# Mutating a nanobody against a polysaccharide biosynthesis domain-containing protein

The target was a chordate polysaccharide biosynthesis domain-containing protein.

Target sequence: MDPNSLGNDRTIEVSWAMKASDEAEMHYNLITSVDPSQLQLSKEDQLIYTQFRKSFPELDIGNLQEADLKSPSAKENWRKFCRKFDGVIDDFNYGTLLRLDPLIEYAESNTVFATRIQFLAVEIARNKEGLTTKLYQAVKNKRLQNEDINQLSDATKEISVTS

Starting nanobody: QVQLVESGGGLVQAGGSLRLSCAASGSLSSYRHMGWYRQAPGKERELVAAIHIGLNLRYYADSVKGRFTISRDNAKNTVYLQMNSLKPEDTAVYYCAAILRYSDPQYWGQGTQVTVSS

All structures and binding outcomes here are computed predictions, not measurements.

## Round 1: R32K and L55N

The nanobody carrying R32K and L55N was predicted to bind worse than the start, which remained the working design. In CDR1, R32 had formed a salt bridge with target E25 and rested against D22, while L55 in CDR2 touched target A24. The variant could not be placed reliably, but lysine may replace arginine's broad charged group poorly, and asparagine sacrifices hydrophobic surface.

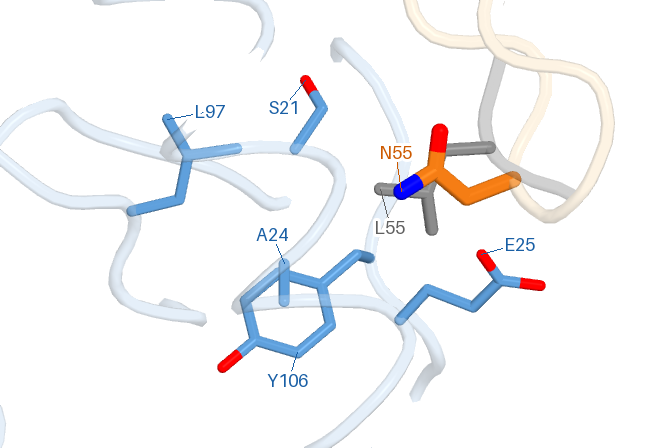
L55N near target S21, A24, E25, L97 and Y106, with the old side chain gray, the new one orange and target residues blue. In every panel, a dashed line is a polar contact in that particular model; the description keeps to bonds found in a majority of the models.

## Round 2: H52R and N56G

The H52R/N56G variant showed reduced predicted binding and was dropped. In CDR2, H52 had lain against target S21 and E25, whereas N56 only grazed target E108. No dependable structure emerged. Arginine may have been too long despite its complementary charge, or glycine may have loosened the loop.

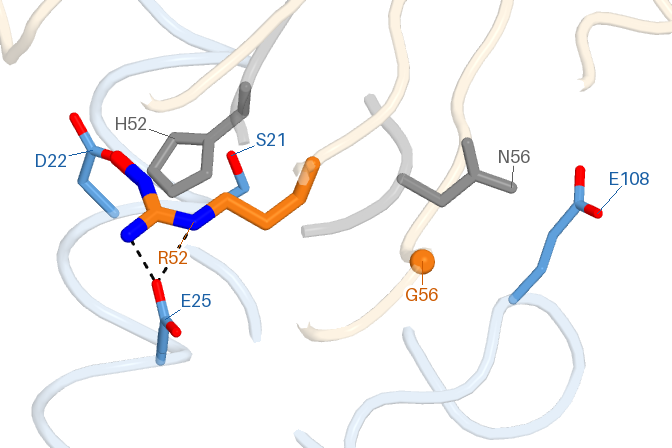
H52R and N56G with target S21, D22, E25 and E108.

## Round 3: L55N and I99G

With L55N and I99G, modeled binding got far worse, and neither was kept. I99 in CDR3 had packed against target M18, and L55 against target A24. The new contacts were uncertain, but both mutations removed hydrophobic surface, a plausible cost against those nonpolar partners.

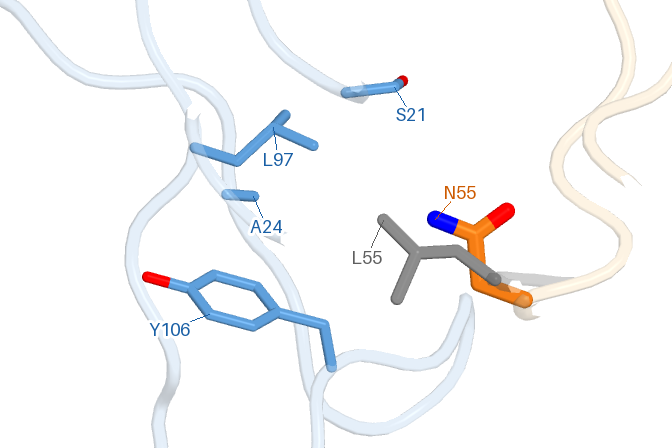
L55N laid onto the earlier design's pose, near target S21, A24, L97 and Y106.

## Round 4: R32V and L57K

Set against the working design, the R32V/L57K variant was far inferior in predicted binding and was discarded. Valine could not reproduce R32's salt bridge to target E25. L57 in CDR2 had touched target S21 and E108. Lysine might have paired with that glutamate, but the model found no convincing arrangement.

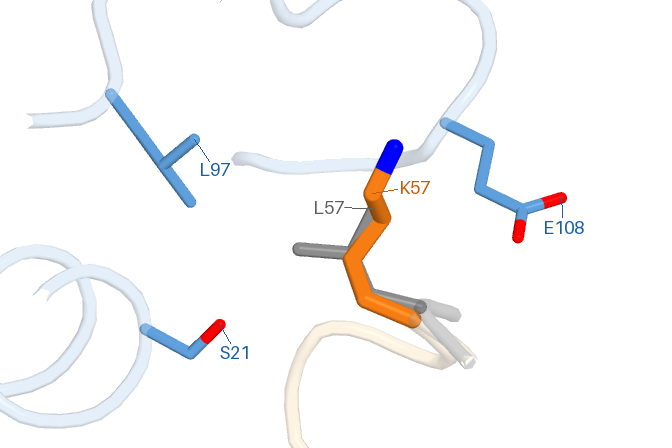
L57K laid onto the earlier design's pose, near target S21, L97 and E108.

## Round 5: R58Y and Y102V

With R58Y and Y102V installed, the nanobody was predicted to be a weaker binder, and the start stayed in place. R58 in CDR2 had made a salt bridge to target E108. Y102 in CDR3 had leaned on target M18 and K19, with a backbone hydrogen bond to D22. Losing either the charge or the ring could have mattered, though the variant's placement was unresolved.

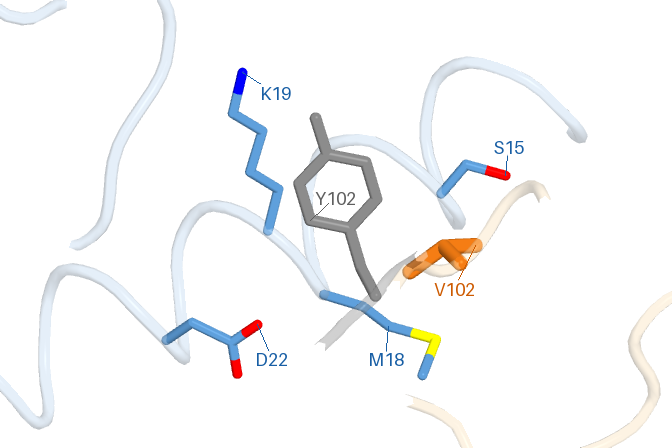
Y102V with target S15, M18, K19 and D22.

## Round 6: R32M and L57V

The nanobody carrying R32M and L57V fell far short of the working design in predicted binding and was set aside. Methionine kept some of R32's length but offered no charge for target E25, and valine had less reach than L57 toward target S21 and E108. Without a trustworthy structure, both explanations remained tentative.

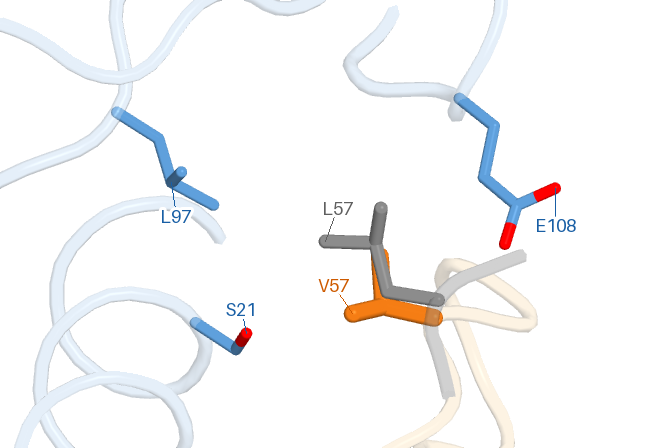
L57V laid onto the earlier design's pose, near target S21, L97 and E108.

## Round 7: R58A and Y59L

The R58A/Y59L variant showed improved predicted binding and became the working design. A58 gave up the salt bridge to target E108. Its CDR2 neighbor Y59 had packed against target A17 and S21, hydrogen-bonding to S21 and the A17 backbone. L59 instead met target A17 and M18, while binder H33 gained a hydrogen bond to S21.

Leucine may suit that nonpolar patch, although neither mutation was tested alone.

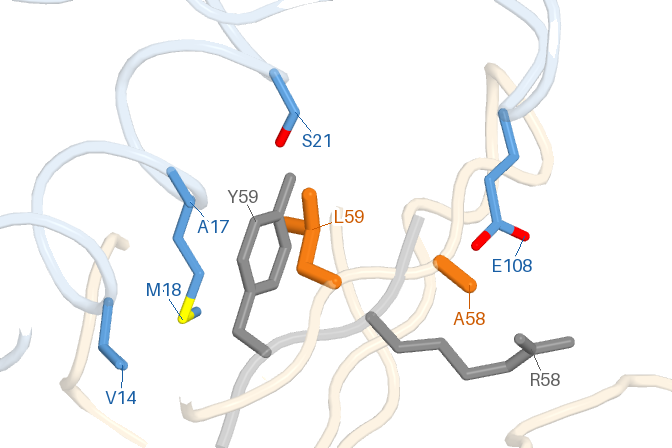
Y59L and R58A with target V14, A17, M18, S21 and E108.

## Round 8: H52Q and L57W

For H52Q and L57W, modeled binding got better, and both were carried forward. In the working design, H52 had hydrogen-bonded to target D22 and E25, and glutamine preserved those bonds. L57 had rested only on target E108, whereas W57 spread across target S21, L97, T111 and F113 and hydrogen-bonded to T111. Elsewhere, binder S103 picked up target S15, and binder L59 eased away from A17 and M18.

Tryptophan's broad ring and NH donor offer a likely explanation, but glutamine may have contributed too.

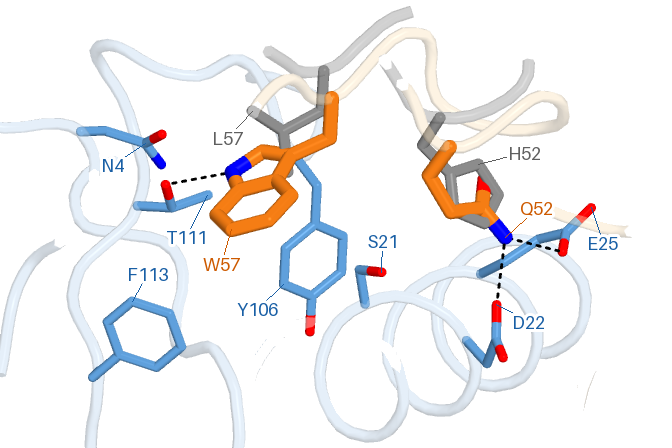
L57W and H52Q with target S21, D22, E25, Y106, T111 and F113.

## Round 9: H33L and Q52R

Compared with the working design, the H33L/Q52R variant was predicted to bind far more weakly and was dropped. H33 in CDR1 had touched target M18 and hydrogen-bonded to S21, a bond leucine's side chain cannot make. Arginine may also have overshot the space where Q52 bonded to target D22 and E25. The model gave no reliable geometry to check this.

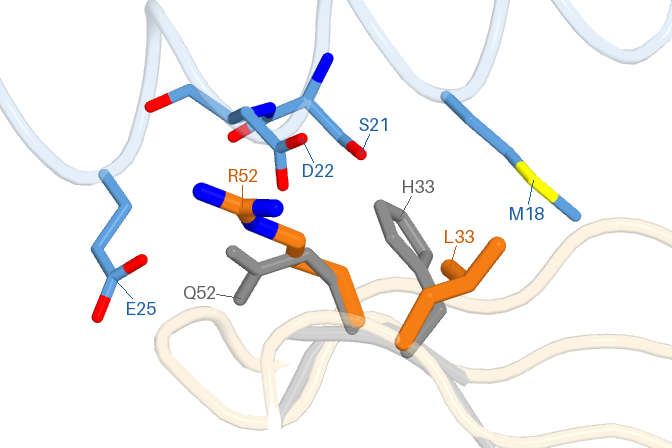
Q52R and H33L laid onto the earlier design's pose, near target M18, S21, D22 and E25.

## Round 10: R32K and L59N

Installing R32K and L59N gave a far poorer predicted binder, which was not kept. R32 had still been paired with target E25, while L59 only brushed target A17 and M18. The variant's contacts were unclear. Positive charge alone may not suffice at position 32, or asparagine may have been unwelcome beside the nonpolar patch.

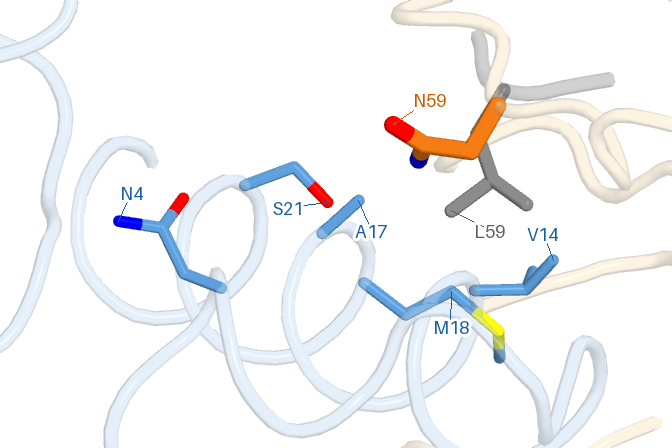
L59N with target N4, V14, A17, M18 and S21.

## Round 11: L55V and W57Y

The nanobody carrying L55V and W57Y underperformed the working design in modeled binding and was discarded. V55 kept leucine's contacts with target E25 and Y106 but lost A24. Y57 retained target S21, L97 and T111 and added E108, but lost F113 and the T111 hydrogen bond. Although binder L59 gained target V14, the smaller side chains seemed to fill their sites less well.

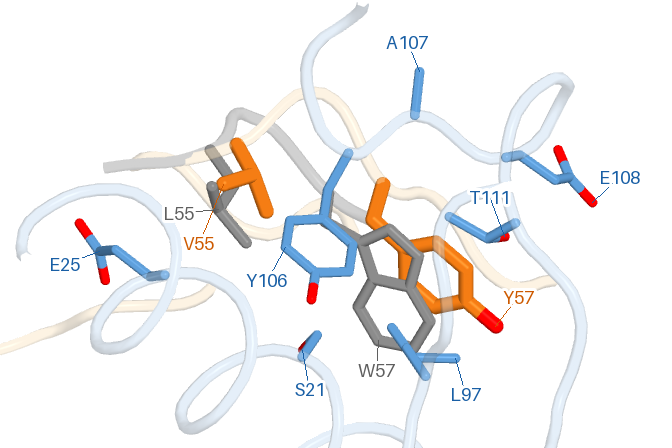
W57Y and L55V with target S21, E25, L97, Y106, E108 and T111.

## Round 12: G54A and Y102E

The G54A/Y102E variant showed stronger predicted binding and became the working design. In CDR2, alanine packed against target E25, which glycine had scarcely reached. Y102 had by then only skimmed target K19, and E102 made no lasting contact.

The nanobody also shifted. Its R32 switched salt bridges from target E25 to D22, and its H33 moved against D22, hydrogen-bonding there instead of to S21. Binder Q52 stopped packing against E25. The gain may reflect the added methyl group, this rearrangement or both.

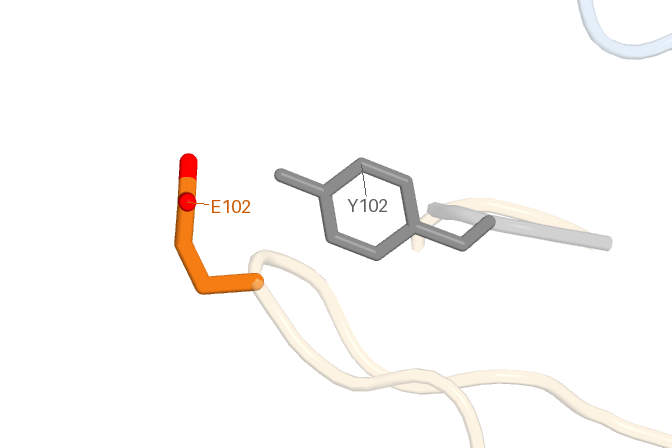
Y102E with the old binder laid onto the new pose and no target residue close enough to draw.

## Round 13: H33F and A58H

When it came to H33F and A58H, predicted binding got far worse, so neither stayed. H33 had nestled against target M18 and D22, and phenylalanine could not supply its hydrogen bond to D22. H58 added bulk where alanine had hardly met target E108. Either could have hurt, and the complex was too uncertain to tell.

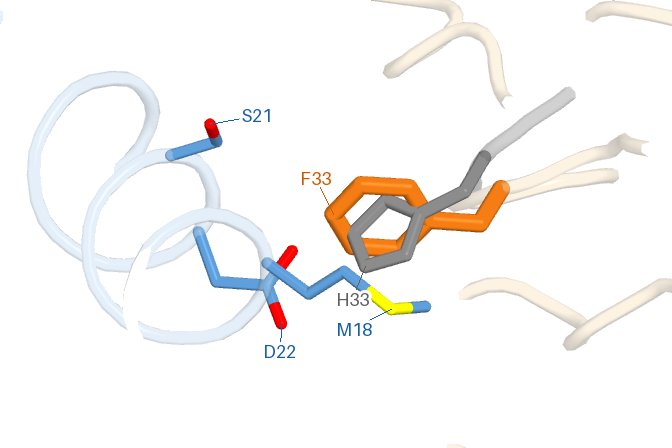
H33F with target M18, S21 and D22.

## Round 14: H33L and Q52T

Against the working design, the H33L/Q52T variant was far inferior in computed binding and was dropped. Leucine removed the group with which H33 bonded to target D22, and threonine was perhaps too short to reach both D22 and E25 as Q52 had. No well-defined binding mode emerged.

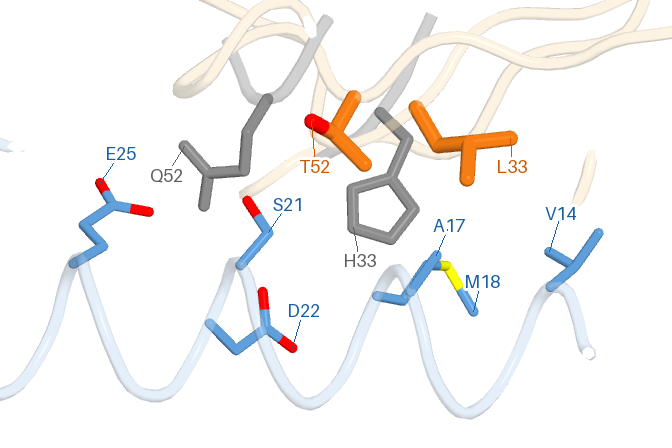
Q52T and H33L with target A17, M18, S21, D22 and E25.

## Round 15: I51V and L59R

With I51V and L59R in place, the nanobody was expected to be a far weaker binder, and both were rejected. In CDR2, valine lost I51's faint contact with target M18. L59 had again been resting on target A17 and M18, but arginine only grazed them and S21.

The nanobody shifted, and its A50 lost target M18. Its E46 gained a salt bridge to target R10, and its L55 and W57 gained packing against target Y28 and T111, respectively. These apparently did not offset the poorer coverage of M18.

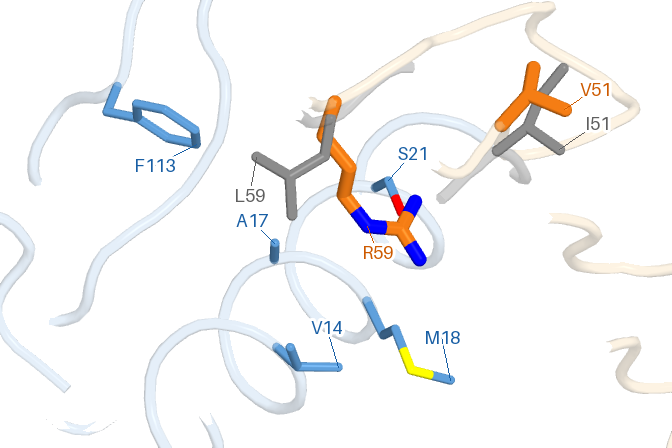
L59R and I51V with target V14, A17, M18, S21 and F113.

## The final design

The best design came from round 12 and carried H52Q, G54A, L57W, R58A, Y59L and Y102E. It was predicted to bind far better than the start, with moderate confidence in the modeled interface.

Final sequence: QVQLVESGGGLVQAGGSLRLSCAASGSLSSYRHMGWYRQAPGKERELVAAIQIALNWALYADSVKGRFTISRDNAKNTVYLQMNSLKPEDTAVYYCAAILRESDPQYWGQGTQVTVSS

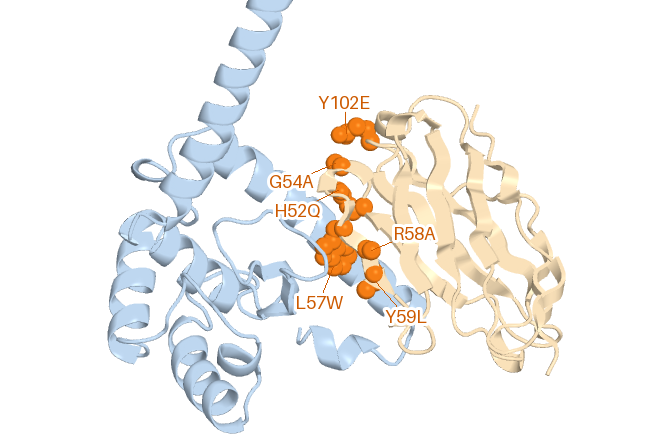
The final complex, with the target pale blue, the binder pale orange and side chains that differ from the start as orange spheres.

## What this target wants from a binder

The predictions favored polar partners for the target's helical D22 and E25. Binder R32 and R101 formed salt bridges to D22 and E25, respectively, while H33 hydrogen-bonded to D22 and Q52 to both.

Around them, the models favored hydrophobic packing. Binder A50 and L59 covered target M18, A54 met target E25, and L55 lay against target A24, E25 and Y106. Tryptophan at binder position 57 spanned from the target helix to L97 and F113 in the strands, with a hydrogen bond to T111. Small alanine sufficed at 58, where the salt bridge was dispensable.

The predictions argued against replacing binder R32 or H33, using arginine or threonine at 52, shrinking 55, 57 or 99, and putting asparagine or arginine at 59. Because every mutation came paired with another, these preferences remain inferences about individual positions.